# Reading a Charged Helix: Nanobody Mutations Against a Bacterial VOC Protein

How does a small binder hold a surface where opposite charges sit almost side by side? The target is a VOC domain-containing protein from bacteria. The site is mostly one helix face, where acidic side chains surround an exposed tyrosine and an arginine, with a strand carrying more basic groups next to it. A binder has to pair each charge with its opposite and still give the tyrosine something to pack on.

Target sequence: MYLESWQKNYRFMGECHVIGLRHTGIYVKNLEEMIYFYRELFDLKVVVRQQEKGVYTDTIFNERNVDIQVCKLEFKNRTMIELIQFAHTDALPDWSEKIYRCGKMHIAVTVDSAMEIYHKLKERNCVVLSEPCDSPDGKARVFFARDPEGNYLELVEEL

The binder is a nanobody, numbered sequentially along the chain shown, not by an antibody scheme.

Starting design: QVQLQESGGGLVQAGGSLRLSCAASGRTSRIFYVGWFRQAPGKEREFVAAISWRYGKTYDADSVKGRFAISRDNAKNTVYLQMNSLKPEDTAVYYCAAQVSVLDPEDPSDYQYWGQGTQVTVSS

In the starting model, binder Phe32, Tyr33 and Tyr55 pack around target Tyr36. Binder Arg54 forms a salt bridge with target Glu33, and the third loop (CDR3) reaches target Arg39 and Arg49 largely through its backbone. Structures and binding effects alike are computed; nothing here was measured in a laboratory.

## 1. Phe32→Leu / Tyr55→Thr / Tyr59→Phe / Pro105→Ile

The mutant Phe32→Leu/Tyr55→Thr/Tyr59→Phe/Pro105→Ile ranked far worse than the starting design, which remained the running best. Phe32 had packed on target Glu32, Glu33 and Tyr36, Tyr55 on Tyr36, Glu40 and Arg124, and Pro105 on Arg39, while Tyr59 hydrogen-bonded to Glu40. The model could not place the mutant reliably, so its new contacts are unknown. Losing two aromatic rings beside target Tyr36 may have contributed, but the four changes can't be separated.

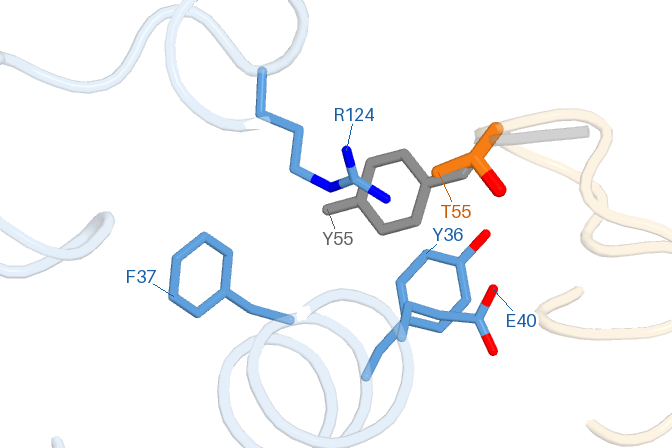
Tyr55→Thr, with the old side chain in gray, the new one in orange and target Tyr36, Phe37, Glu40 and Arg124 in blue, the variant laid onto the earlier design's pose. Dashes in these pictures mark polar contacts in a single prediction; the text goes by what most predictions agree on, which may be fewer bonds.

## 2. Phe32→Trp / Ser52→Gly / Tyr59→Arg / Val102→Leu

With Phe32→Trp/Ser52→Gly/Tyr59→Arg/Val102→Leu, predicted affinity fell sharply, and the running best was kept. Ser52 had hydrogen-bonded to target Tyr36 and Glu40. Val102 had packed on target Ile35 and Tyr36, with its backbone bonded to Glu32 and Arg49. Again no dependable placement emerged. Tryptophan keeps an aromatic ring at 32 but is bulkier than phenylalanine, which may not suit the space; the other three mutations are equally open to suspicion.

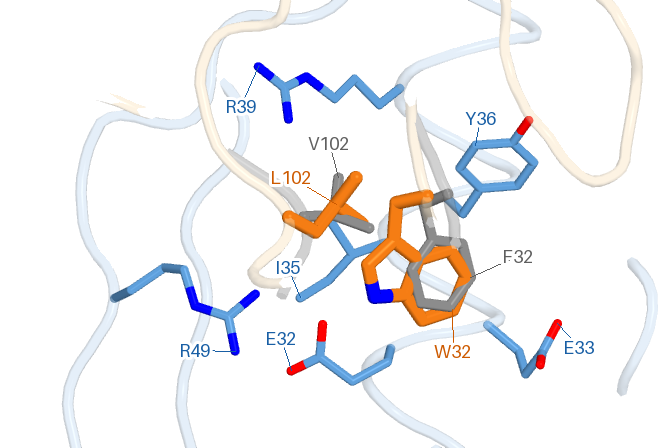
Val102→Leu and Phe32→Trp, with target Glu32, Glu33, Ile35, Tyr36, Arg39 and Arg49.

## 3. Ser52→Ala / Asp104→Glu / Pro105→Val

Ser52→Ala/Asp104→Glu/Pro105→Val was predicted to be harmless, ranking about level with the running best, which was not replaced. Ala52 cannot hydrogen-bond through its side chain, yet it still packed on target Tyr36 and Glu40. Glu104 found no lasting partner, and Val105 only grazed target Arg39. Leu103 lost its packing on target Val46 and Arg49, while Tyr33 gained a hydrogen bond to Arg39. These gains and losses may roughly cancel.

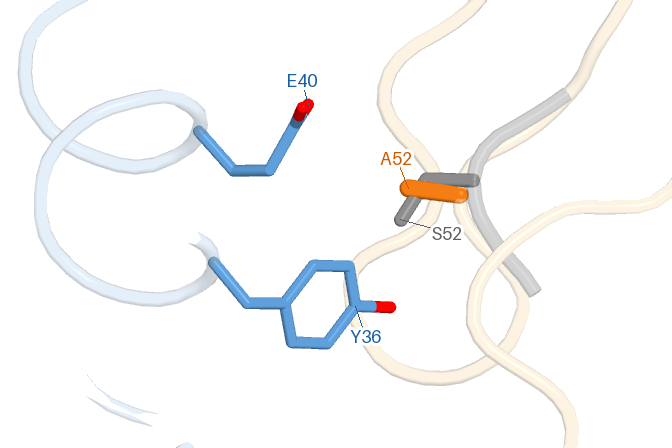
Ser52→Ala beside target Tyr36 and Glu40.

## 4. Ser52→Arg / Tyr55→Phe / Ser101→Pro

The Ser52→Arg/Tyr55→Phe/Ser101→Pro mutant ranked far worse, leaving the running best in place. On charge alone, an arginine near target Glu40 might look attractive, but the model found no trustworthy arrangement. Ser101 itself had made only marginal contact with target Glu32 and Arg49. Its neighbor Val102, however, bonds to both through its backbone, and a rigid proline next door may disturb that. This is an inference, as no mutation was tested alone.

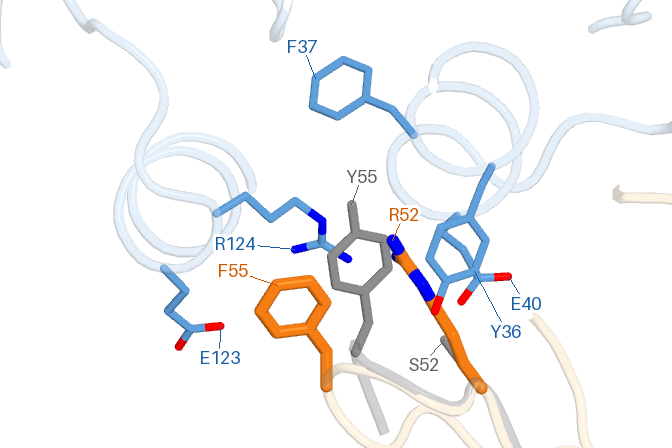
Ser52→Arg and Tyr55→Phe laid onto the earlier design's pose, with target Tyr36, Phe37, Glu40, Glu123 and Arg124.

## 5. Tyr33→Met / Tyr59→Phe / Ser101→Gly / Asp104→Leu

Tyr33→Met/Tyr59→Phe/Ser101→Gly/Asp104→Leu was predicted to be severely harmful, and the running best stood. Tyr33 had packed on target Tyr36 and Glu40 and hydrogen-bonded to Glu40; Tyr59 had bonded to Glu40 too. Methionine and phenylalanine both lack the hydroxyl group, so lost polar contact with this acidic residue is a plausible factor. With no reliable pose, the contacts can't confirm it.

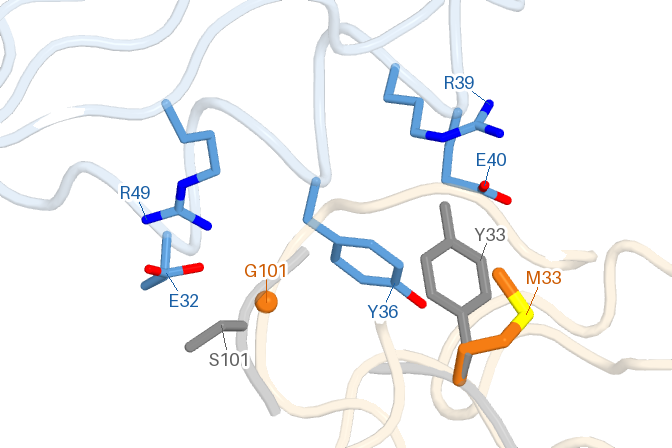
Tyr33→Met and Ser101→Gly laid onto the earlier design's pose, with target Glu32, Tyr36, Arg39, Glu40 and Arg49.

## 6. Ser52→Asp / Leu103→Ser / Asp104→Glu

For Ser52→Asp/Leu103→Ser/Asp104→Glu, predicted affinity rose, and the mutant became the running best. Asp104 had scarcely met target Arg39; Glu104 formed a salt bridge with it, packed on Lys45 and hydrogen-bonded to the backbone of Val46. Ser103 gave up leucine's packing on Val46 and Arg49 but kept its backbone bond to Arg39. Asp52 held on to Tyr36, though near the like-charged Glu40. Glutamate's longer acidic side chain probably suits this basic patch, but the same Glu104 found no partner in trial 3, so its surroundings matter.

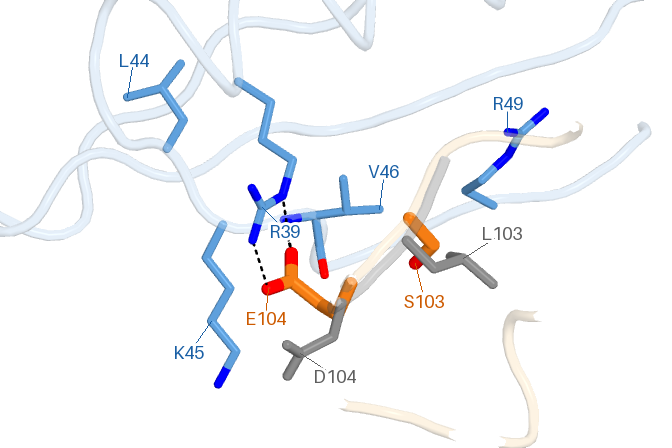
Leu103→Ser and Asp104→Glu, with target Arg39, Leu44, Lys45, Val46 and Arg49.

## 7. Arg54→Lys

Arg54→Lys, tested alone, ranked worse, so Arg54 stayed in the running best. Lysine kept both the salt bridge with target Glu33 and the packing on Tyr36. The only listed loss was elsewhere: binder Tyr55 no longer packed on target Glu123. Arginine's broader, flat charged group may simply serve better between an acid and an aromatic ring, though the contacts show little direct difference.

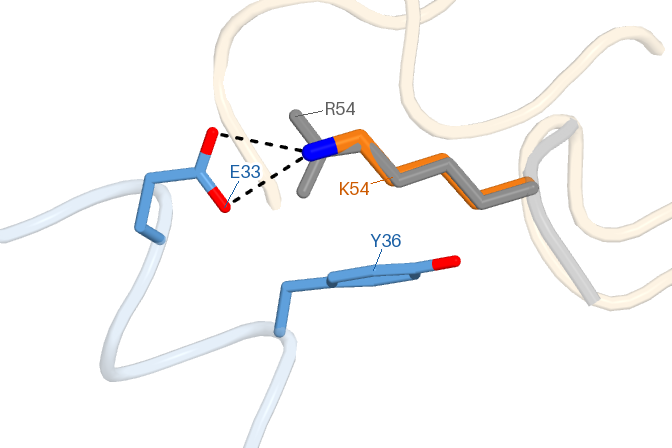
Arg54→Lys beside target Glu33 and Tyr36.

## 8. Tyr33→Asp / Arg54→Pro / Ser101→Pro / Glu104→Asp

With Tyr33→Asp/Arg54→Pro/Ser101→Pro/Glu104→Asp, the modelled interaction became far weaker, and the running best was retained. Before the change, Arg54 paired with target Glu33, and Glu104 with Arg39. Proline has no charge to offer Glu33, which likely hurt. The mutant had no settled pose, however, and the other three mutations may share the blame.

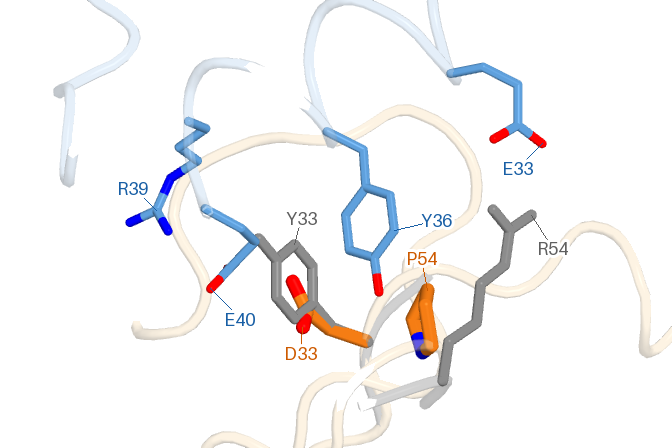
Tyr33→Asp and Arg54→Pro laid onto the earlier design's pose, with target Glu33, Tyr36, Arg39 and Glu40.

## 9. Phe32→Tyr / Asp52→Ser / Ser101→Lys

Phe32→Tyr/Asp52→Ser/Ser101→Lys left predicted affinity about the same, and the running best did not change. Tyr32 kept all of phenylalanine's packing and added a hydrogen bond to target Glu33. Ser52 restored hydrogen bonds to Tyr36 and Glu40. Lys101 packed on target Arg49 despite their matching positive charges, a likely cost that could offset the gains.

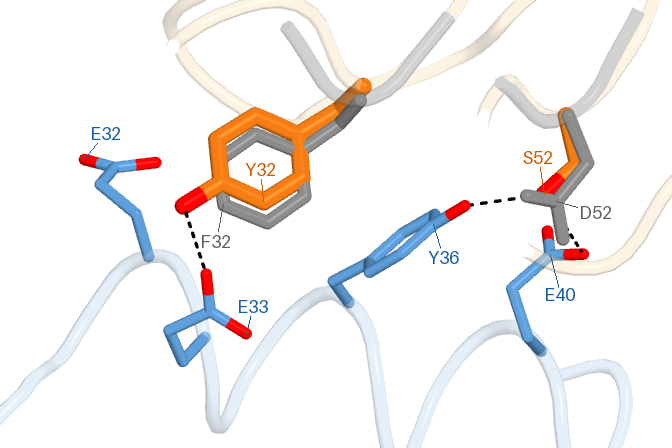
Phe32→Tyr and Asp52→Ser, with target Glu32, Glu33, Tyr36 and Glu40.

## 10. Phe32→Val / Tyr33→Lys / Tyr59→Glu / Ser101→Asp

The mutant carrying Phe32→Val/Tyr33→Lys/Tyr59→Glu/Ser101→Asp ranked far worse than the running best, which carried on. In the running best, Tyr33 and Tyr59 each hydrogen-bonded to target Arg39 and Glu40, and Phe32 packed on Glu32, Glu33 and Tyr36. All three aromatic rings were removed at once, a probable source of trouble around Tyr36. The model offered no credible pose to test that.

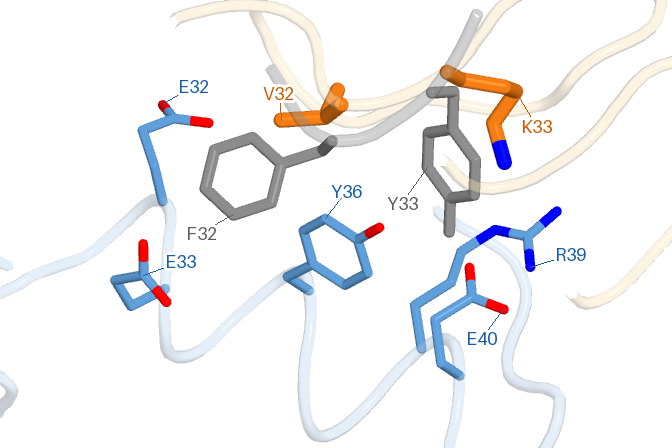
Tyr33→Lys and Phe32→Val, with target Glu32, Glu33, Tyr36, Arg39 and Glu40.

## 11. Tyr33→His / Tyr55→Val / Ser101→Tyr

Tyr33→His/Tyr55→Val/Ser101→Tyr was predicted to be harmful, and the running best held. His33 made only fleeting contact with target Arg39, and Val55 did little more with Tyr36. Tyr101 did pack on target Glu32, but Ser103 lost its backbone bond to Arg39. Valine's smaller, nonaromatic side chain probably fills less of the space beside Tyr36; how much each mutation cost is unclear.

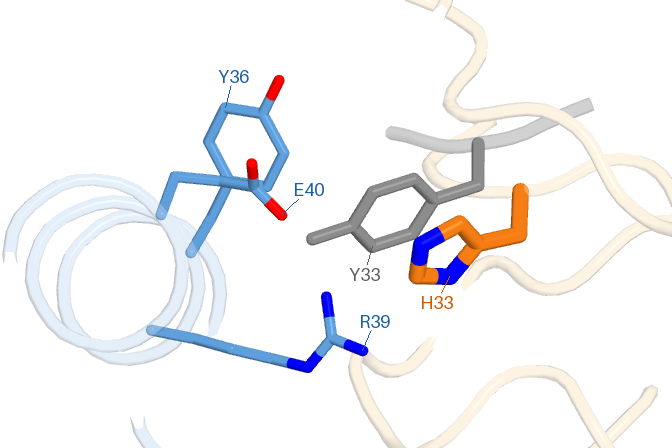
Tyr33→His, with target Tyr36, Arg39 and Glu40.

## 12. Phe32→Leu / Ser101→Asp / Glu104→Arg

With Phe32→Leu/Ser101→Asp/Glu104→Arg, predicted affinity dropped heavily, and the running best was unchanged. Glu104 had been paired with target Arg39 and packed on Lys45. Arginine would bring a positive charge to that already positive patch, so repulsion is a reasonable suspect. No firm pose was obtained, and Leu32 and Asp101 changed at the same time.

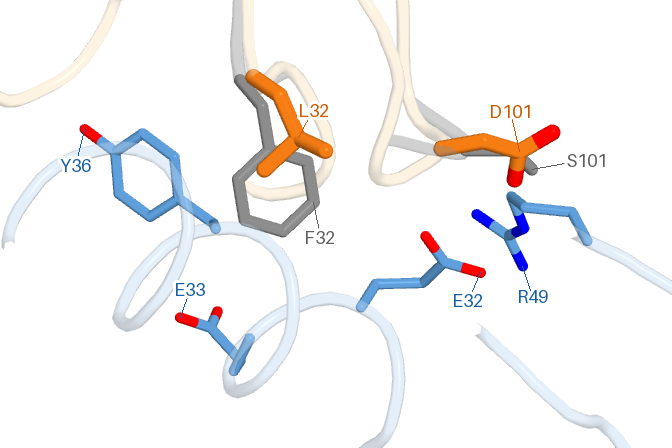
Phe32→Leu and Ser101→Asp laid onto the earlier design's pose, with target Glu32, Glu33, Tyr36 and Arg49.

## 13. Arg30→Ser / Phe32→Tyr / Tyr59→Asn / Pro105→Thr

Arg30→Ser/Phe32→Tyr/Tyr59→Asn/Pro105→Thr ranked better and became the running best. Tyr32 again kept the packing and added a hydrogen bond to target Glu33. Residue 30 had no lasting target contact before or after. Asn59 lost tyrosine's bonds to Arg39 and Glu40, and Thr105 touched Arg39 only lightly, while Lys57 gained a salt bridge with Glu40. That new charge pair may help offset the losses, but the contacts don't show which mutation mattered.

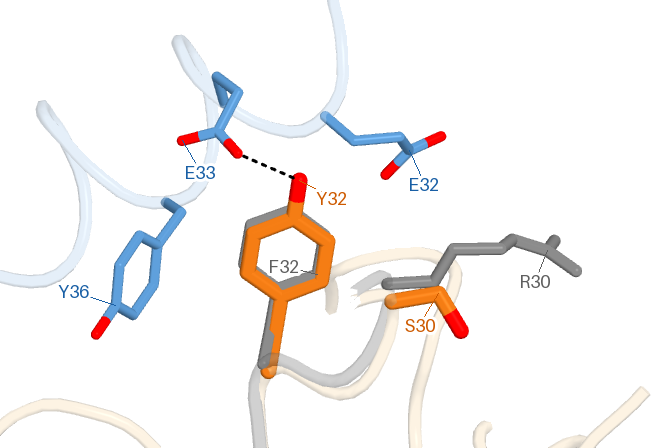
Phe32→Tyr and Arg30→Ser, with target Glu32, Glu33 and Tyr36.

## 14. Lys57→Arg

Lys57→Arg, another mutation made alone, was predicted to be helpful and was carried into the running best. Arg57 kept the salt bridge with target Glu40 but also sat near the like-charged Arg39. Arginine spreads its positive charge over a larger group, which might ease that crowding. The listed contacts don't otherwise explain the gain.

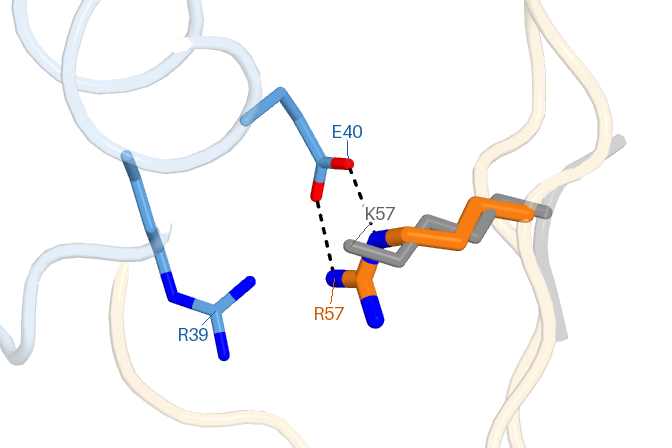
Lys57→Arg beside target Arg39 and Glu40.

## 15. Tyr32→Pro / Asp52→Ser / Ser101→Asn / Thr105→Pro

Tyr32→Pro/Asp52→Ser/Ser101→Asn/Thr105→Pro ranked far worse, and the running best survived. Pro32 still met target Tyr36 but lost Tyr32's contacts with Glu32 and Glu33. Asn101 lost serine's hydrogen bond to Arg49, and Ser103 its backbone bond to Arg39. Proline has neither an aromatic ring nor a hydroxyl, a likely handicap at 32, although the mutations arrived together.

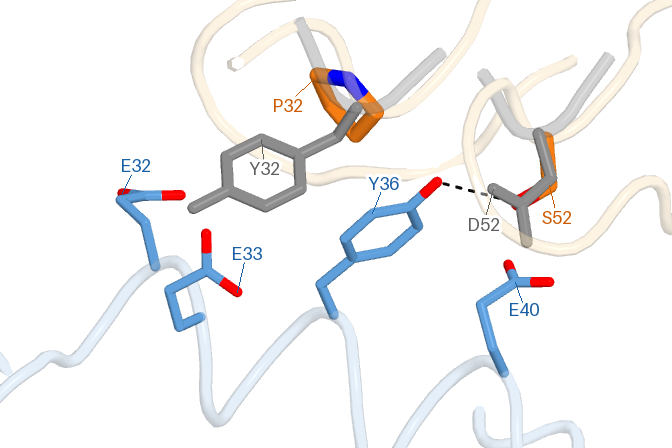
Tyr32→Pro and Asp52→Ser, with target Glu32, Glu33, Tyr36 and Glu40.

## The final design

The overall best is the mutant from trial 14, ranked far better than the start. It carries Arg30→Ser, Phe32→Tyr, Ser52→Asp, Lys57→Arg, Tyr59→Asn, Leu103→Ser, Asp104→Glu and Pro105→Thr.

Final design: QVQLQESGGGLVQAGGSLRLSCAASGRTSSIYYVGWFRQAPGKEREFVAAIDWRYGRTNDADSVKGRFAISRDNAKNTVYLQMNSLKPEDTAVYYCAAQVSVSETEDPSDYQYWGQGTQVTVSS

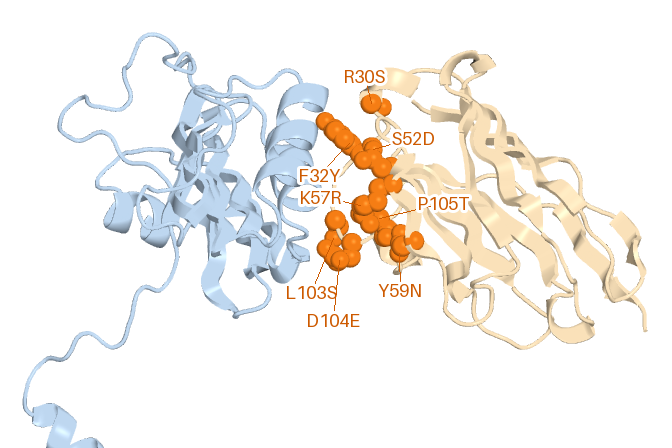
The whole final complex, with the target in pale blue, the binder in pale orange and the side chains that differ from the start as orange spheres.

## What this target wants from a binder

The predictions favor an aromatic cluster around target Tyr36. At 32, phenylalanine and tyrosine both served, while leucine, valine, proline and the bulkier tryptophan appeared only in mutants that ranked far worse. Tyrosine is also the safest choice at 33 and 55, since every replacement came in a losing combination.

Around that cluster, charges should meet their opposites. The clearest evidence comes from the two mutations tested alone: arginine was preferred over lysine at 54, facing Glu33, and at 57, facing Glu40. Glutamate at 104 suits Arg39 and Lys45, though it made no steady contact in one earlier setting; aspartate, leucine and arginine there never accompanied a gain.

Other positions are more forgiving. Serine, alanine and aspartate were all tolerated at 52, and 59 could lose its target contacts in a mutant that still improved. At 103, serine sufficed, with its backbone reaching Arg39. Small serine is the cautious choice at 101: lysine was neutral in company, but proline, the acid and the other replacements came only with losses. Above all, the predictions advise against stripping aromatics from around Tyr36 or placing proline at 32, 54 or 101, with the caution that those changes were never tested alone.